Interviewer: What surface of the target does this binder cover?

Designer: It covers the end of a helix, the loop that follows and an adjoining strand on sirohydrochlorin cobaltochelatase from Betaproteobacteria. The binder is a nanobody, whose binding loops are CDR1, CDR2 and CDR3.

Interviewer: Here is the target: MKTRAIVLFAHGARDPRWAEPFNKITERLQSVLIDEEVRLCFLELMKPSLTDTVADIAYLGFKEITIVPLFMAQGGHLREDLPKILAQLREHHPEVKFHQTSAIGDAPELLDAIAQWVINTTRS

And the starting nanobody: QVQLVESGGGSVQAGGSLRLSCVASGDISSILIMGWFRQAPGKEREGVAALSVKYGNTYYADSVKGRFTVSLDNAKNTVYLQMNSLKPEDTALYYCAARRPGTLSGYRPKAYQYWGQGTQVTVSA

Co-folded model of the target and the binder:
Amino acid sequence: MKTRAIVLFAHGARDPRWAEPFNKITERLQSVLIDEEVRLCFLELMKPSLTDTVADIAYLGFKEITIVPLFMAQGGHLREDLPKILAQLREHHPEVKFHQTSAIGDAPELLDAIAQWVINTTRS
Amino acid sequence: QVQLVESGGGSVQAGGSLRLSCVASGDISSILIMGWFRQAPGKEREGVAALSVKYGNTYYADSVKGRFTVSLDNAKNTVYLQMNSLKPEDTALYYCAARRPGTLSGYRPKAYQYWGQGTQVTVSA
Repeated sequence: MKTRAIVLFAHGARDPRWAEPFNKITERLQSVLIDEEVRLCFLELMKPSLTDTVADIAYLGFKEITIVPLFMAQGGHLREDLPKILAQLREHHPEVKFHQTSAIGDAPELLDAIAQWVINTTRS
Repeated sequence: QVQLVESGGGSVQAGGSLRLSCVASGDISSILIMGWFRQAPGKEREGVAALSVKYGNTYYADSVKGRFTVSLDNAKNTVYLQMNSLKPEDTALYYCAARRPGTLSGYRPKAYQYWGQGTQVTVSA
């Protein structure tokens, strides 16, 4: 069993339909990465939270967690909240190595894909 | 609901082969992964081999790589486990399992919602 987990982290909203694209991303990753733990969690308004997700994964004995922020833009809440949450997670789970990727909105490959999709869709 | 029915278990000598079958029925359109777990006496249930229904990629536990092959017949909704070069340590109750999209993942029993009754495989030295 792998000891590393991937945690997709999104903002959240009151309407559960808001999460549908994120559920689809999670599902695809889970279908391809059959032996890896892939979770989706939220900053607010939806369950599970990042804190609860990490606690569950740590309880299961995982030694490494990579957090992948699924945000197009880093608003003030993300810039302030995420570092504070991570600091608490590192303190409460000293046995776990935490890695954080850049947010998807900062990934050049993703931005190129979005632009290409817009070009393709608007030309037909 | 989804029902899974295994068959093909039995007794063989070390070095032999068996093929397990698992027929899926019911509301199977949402199934993401189908695969096989096993449980030897006194041990925890462990993953053996699995296949992504949509993408076709496979996973094998290290202990069975190169000896076991998982495959799917979509027309019959049947997943197979071809087990070659069997060893006494392969002796276990083998379960077919299926996973829908959900919170839990990885190759762990808790991530799988549907289970067969199990079929016994016994490998004698």

How should I read the results?

Designer: The structures and binding effects are all computed, and it would take experiments to confirm them. Each candidate is compared with the reference, the best design so far. Numbering runs sequentially along each chain, with no antibody scheme.

Interviewer: Binder Gly106, in CDR3, makes a backbone-to-backbone hydrogen bond with target Glu36. Would G106P bind any differently from the reference?

Designer: Yes, more weakly, by prediction, and with no reliable placement on the target. Proline lacks an amide hydrogen and restricts the backbone, either of which could disrupt that bond.

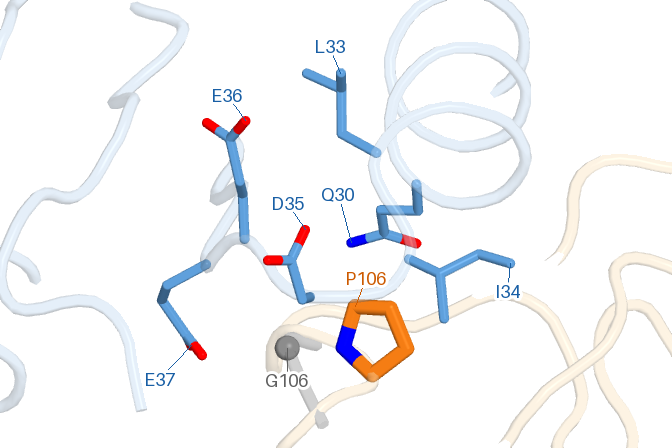
G106P overlaid on the reference pose by target Gln30 and Leu33 through Glu37, with the old side chain gray, the new one orange and target residues blue. The close-ups each come from a single predicted structure, whose polar contacts are dashed; the discussion ignores those that don't recur across predictions.

Interviewer: Next door, binder Tyr107 rests against target Asp35. Does Y107F make it bind better?

Designer: Yes, predicted binding goes up, and this becomes the reference. Phe107 keeps that contact and adds a backbone hydrogen bond with target Ile34, while binder Ser105 gains one to target Glu37. Losing the hydroxyl may let the loop settle closer.

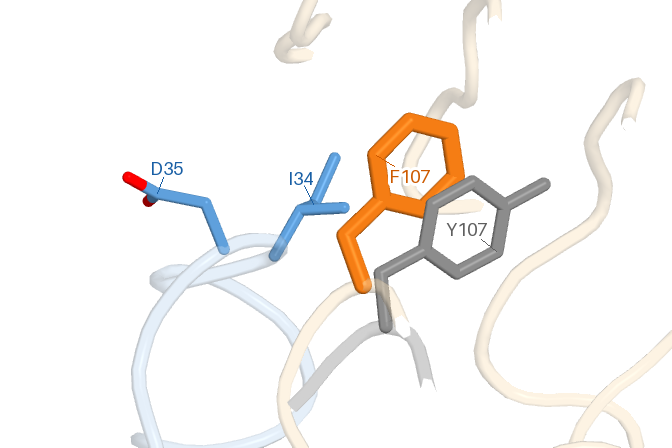
Y107F beside target Ile34 and Asp35.

Interviewer: Binder Arg108, also in CDR3, forms a salt bridge with target Glu37 but sits near the target's positive Arg39. Would trading the reference for R108G improve our hit?

Designer: No, it's a predicted setback. Glycine makes no lasting contact, and despite one new contact elsewhere, several go, including binder Thr103 against target Arg39. Relieving the repulsion apparently doesn't repay losing the side chain and its salt bridge.

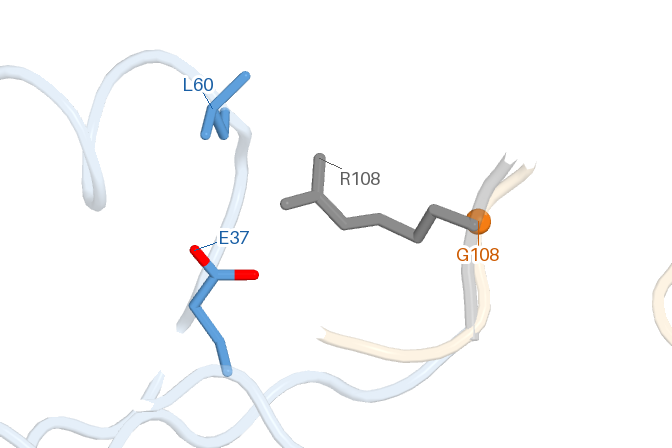
R108G near target Glu37 and Leu60.

Interviewer: Binder Thr58 in CDR2 grazes target Ile34, and binder Pro101 in CDR3 lies against target Glu27. What's your best estimate for T58M and P101H together with G106H and R108Q: do they strengthen, weaken or preserve binding?

Designer: They weaken it greatly, by this estimate, and no dependable pose emerges. Crowding the glycine's site and removing the salt bridge are plausible causes, but the four swaps can't be separated.

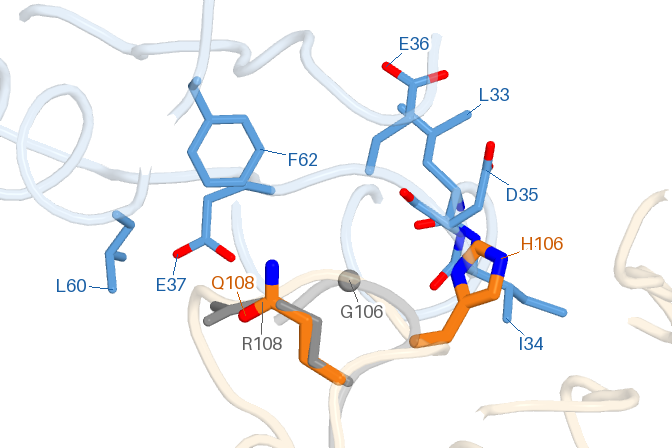
G106H and R108Q overlaid on the reference pose, near target Leu33 through Glu37, Leu60 and Phe62.

Interviewer: Say we engineer in T58I alone, at that light contact with target Ile34. Gain, loss or no real change?

Designer: A large predicted loss, with no trustworthy pose. So faint a contact doesn't explain it. Threonine's hydroxyl might help support the nanobody's own structure.

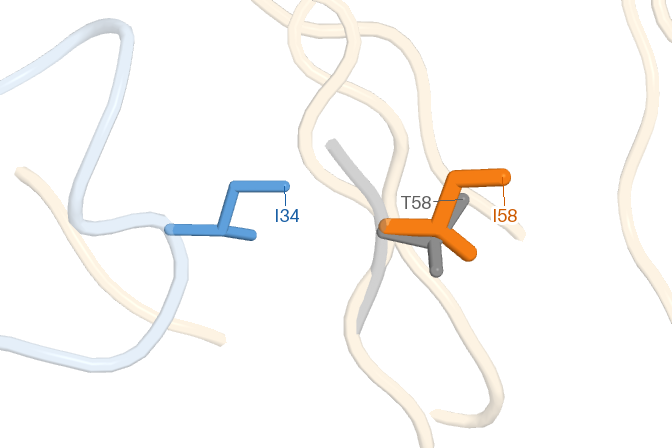
T58I overlaid on the reference pose beside target Ile34.

Interviewer: Binder Leu51 in CDR2 also just brushes target Ile34. Would L51Y, with P101S, G106P and R108G at the contacts to target Glu27, Glu36 and Glu37, bind any differently?

Designer: Yes, far more weakly in the prediction, which leaves its position uncertain. G106P and R108G are each unfavorable alone and probably contribute. The effects of the other two are unknown.

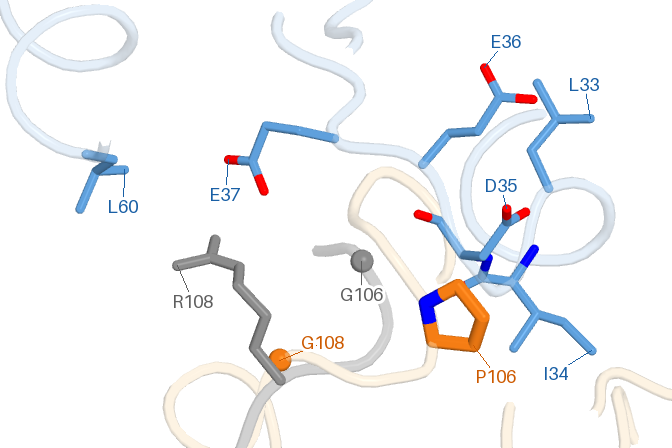
G106P and R108G overlaid on the reference pose, near target Leu33 through Glu37 and Leu60.

Interviewer: Binder Ser105 nestles against target Gln30 and hydrogen-bonds with target Glu36, Glu37 and Val38, while binder Ala50 in CDR2 skims target Ile34. Does combining A50W, P101H, S105K and R108L improve binding?

Designer: No, it's expected to bind much worse, and no clear complex forms in the model. Lysine probably can't reproduce serine's short bonds to the target backbone, and tryptophan may be too large, though neither is tested alone.

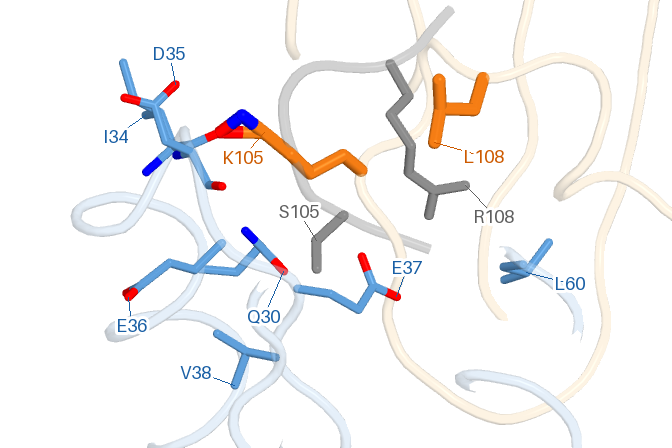
S105K and R108L with target Gln30, Ile34 through Val38, and Leu60.

Interviewer: The backbone of binder Gly102, in CDR3, hydrogen-bonds to target Gln30. Would moving to G102V improve our hit?

Designer: No, the model sees a setback. That bond survives, but binder Thr103 loses its packing against target Arg39. A branched side chain may reshape the turn and displace its neighbor.

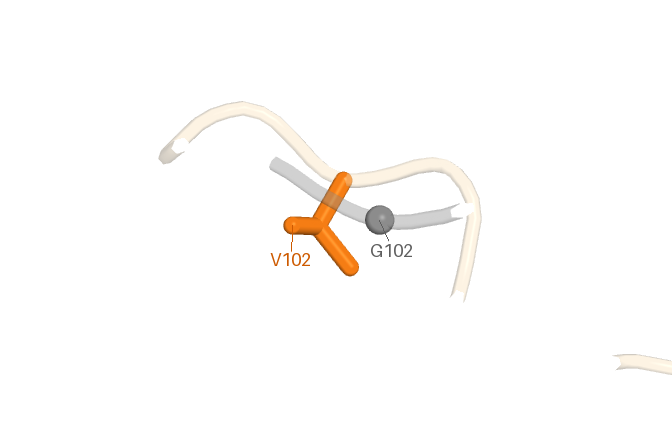
G102V, with no target residue near enough to be drawn.

Interviewer: In the binder's CDR2, Tyr55 lies against target Ser31 and Val32, and Asn57 bonds to that valine's backbone. Binder Tyr59 and Phe107 both engage target Ile34 and Asp35. Do you estimate that Y55H, N57W, Y59D and F107L together strengthen, weaken or preserve binding?

Designer: They weaken it sharply, by this estimate, leaving no reliable pose. Four contacting side chains change at once, and the new aspartate may repel target Asp35, but no single swap can be blamed.

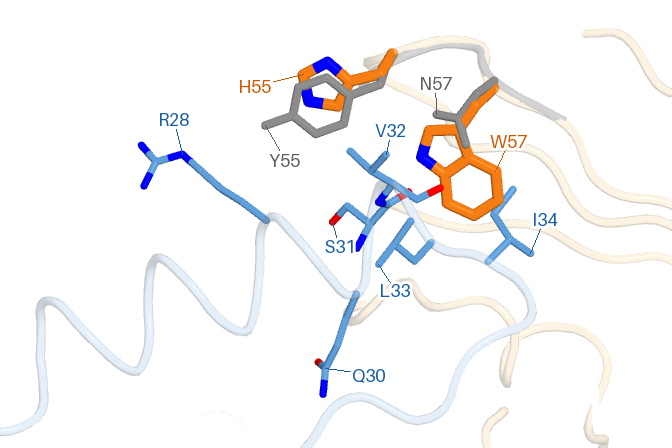
Y55H and N57W overlaid on the reference pose by target Arg28 and Gln30 through Ile34.

Interviewer: Say we introduce R108Y, replacing the arginine that pairs with target Glu37 near target Arg39. Gain, loss or no real change?

Designer: A computed gain, and this candidate becomes the reference. Tyr108 hydrogen-bonds to target Glu37 and packs against both it and target Phe62. The neutral ring probably helps by adding contact surface and keeping a polar partner for the glutamate, without the like-charge repulsion.

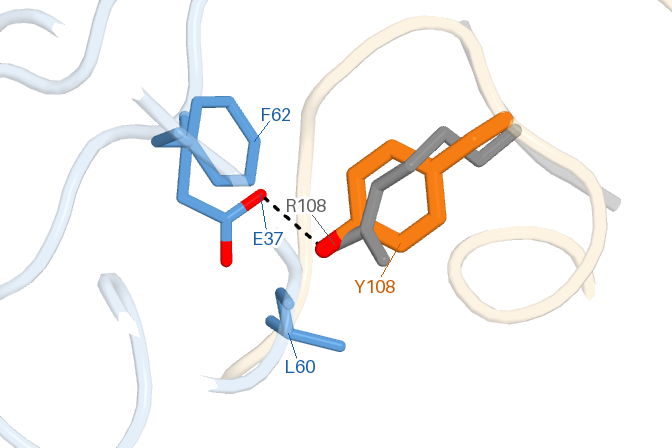
R108Y with target Glu37, Leu60 and Phe62.

Interviewer: Binder Thr103 now packs and hydrogen-bonds with target Arg39, and binder Gly106 bonds to target Glu36 and Glu37. Would T103Y and G106V, plus T58Y and Y59F beside target Ile34, bind any differently?

Designer: Yes, much more weakly, as modelled, with no convincing placement. Added bulk may keep CDR3 off the strand, or losing binder Thr58 may matter again. This candidate can't distinguish the causes.

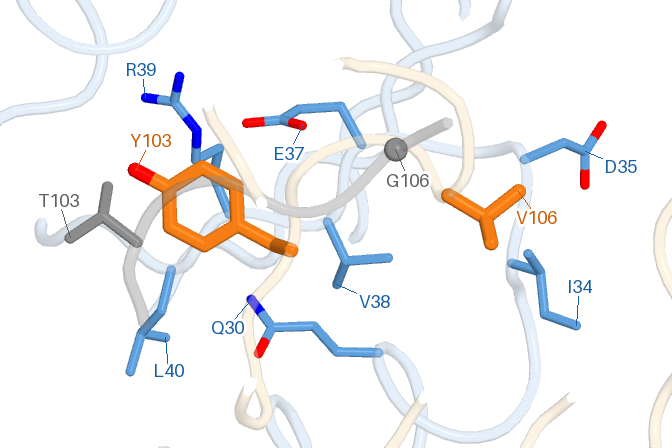
T103Y and G106V overlaid on the reference pose, near target Gln30, Ile34, Asp35 and Glu37 through Leu40.

Interviewer: Binder Leu32 in CDR1 touches target Glu27, and binder Leu104 in CDR3 only grazes target Glu37, Arg39 and Leu60. Binder Ile28 and Lys54 make no consistent contact. Do I28T, L32I, K54R and L104F improve binding?

Designer: Yes, predicted binding rises, and all four enter the reference. Phe104 packs against target Leu60, Ile32 lies on target Gln30 and Ser31, and the other two still make no regular contact. Binder Arg99 shifts its hydrogen bond from the backbone of target Gln30 to that of Leu33, and binder Ile33 leaves target Ser31. Better packing is a likely reason, but the credit belongs to the set.

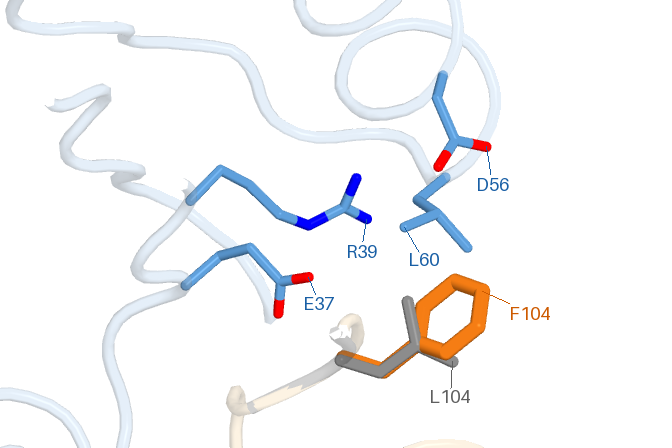
L104F among target Glu37, Arg39, Asp56 and Leu60.

Interviewer: Binder Ala50 only just reaches target Ile34. Would replacing the reference with A50V improve our hit?

Designer: No, it's a computed setback. Valine does pack against that isoleucine, but binder Arg99 loses its bond to target Leu33, and binder Phe107 comes off target Asp35. The extra bulk seems to nudge the target loop away from its other partners.

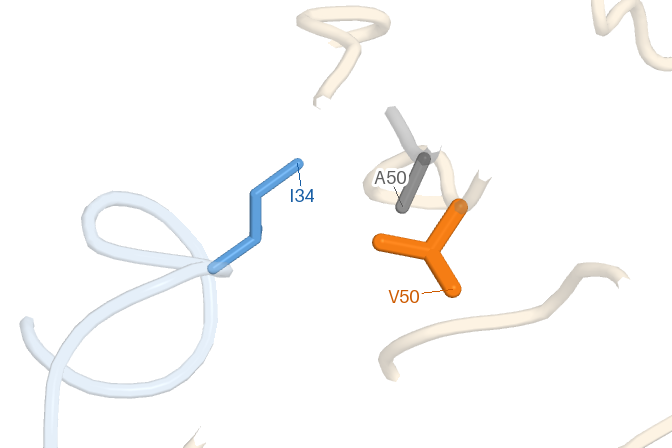
A50V beside target Ile34.

Interviewer: Binder Tyr108 now contacts target Lys2 as well as Glu37 and Phe62. By your best estimate, does reverting it with Y108R strengthen, weaken or preserve binding?

Designer: It weakens it, by this estimate. Arginine restores the salt bridge and still touches target Phe62, but it loses target Lys2 and again sits near target Arg39. Other contacts rearrange, and binder Arg99 loses its bond. This supports the idea that a neutral ring suits this patch of mixed charge.

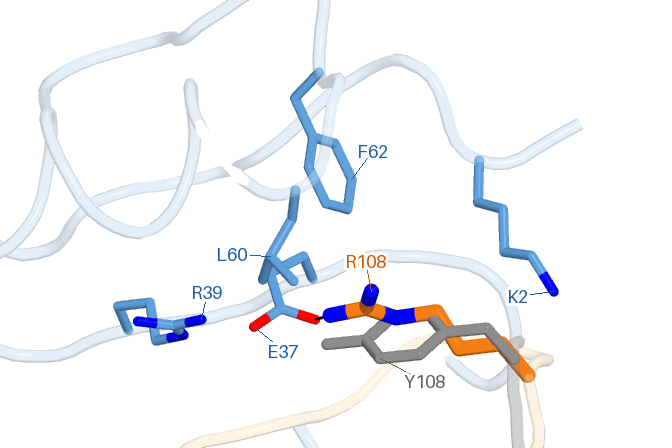
Y108R with target Lys2, Glu37, Arg39, Leu60 and Phe62.

Interviewer: Say we put R99V into CDR3, where the arginine bonds to the backbone of target Leu33. Gain, loss or no real change?

Designer: A large loss is predicted, with no dependable pose. Valine's short, nonpolar side chain can't make that bond, which may anchor the binder at the helix end. The arginine could also help shape CDR3.

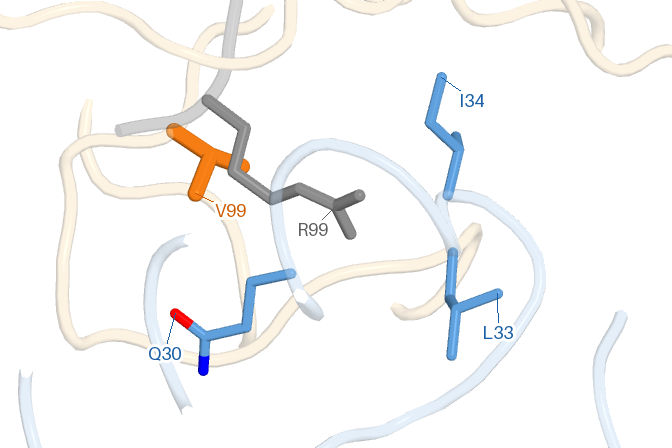
R99V near target Gln30, Leu33 and Ile34.

Interviewer: Which design comes out best overall?

Designer: The one carrying I28T, L32I, K54R, L104F, Y107F and R108Y. It is predicted to bind far better than the start, with a confidently modelled interface. Its sequence is: QVQLVESGGGSVQAGGSLRLSCVASGDTSSIIIMGWFRQAPGKEREGVAALSVRYGNTYYADSVKGRFTVSLDNAKNTVYLQMNSLKPEDTALYYCAARRPGTFSGFYPKAYQYWGQGTQVTVSA

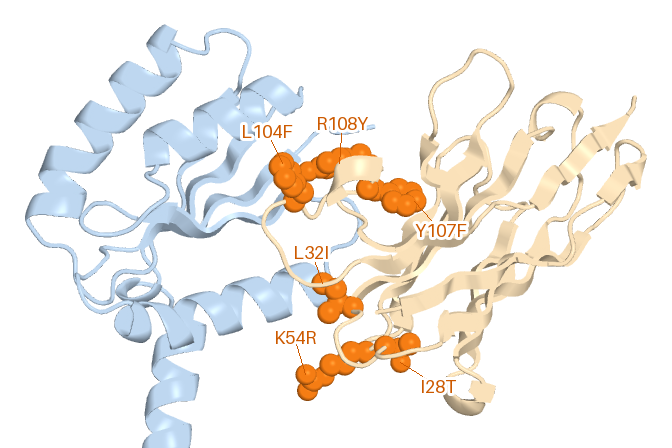
The final complex, with the target pale blue, the binder pale orange and side chains that differ from the start as orange spheres.

Interviewer: So what does this target want from a binder?

Designer: The predictions favor a CDR3 that hydrogen-bonds closely along the target's loop and strand. On the binder, that means glycine at 102 and 106, the small polar Thr103 and Ser105, and Arg99 reaching the target backbone. Aromatic rings suit the nearby sites: Phe107 by target Ile34 and Asp35, Tyr108 by target Glu37 and Phe62, and possibly Phe104 on target Leu60.

Binder Ile32, Tyr55, Asn57, Tyr59 and Pro101 cover the helix end and loop, though, like positions 103 to 105, they change only in combinations. The predictions argue against stiffening or enlarging the two glycines, putting larger hydrophobic side chains at binder positions 50 and 58, trading Arg99 for a short nonpolar residue, or leaving position 108 bare or positively charged.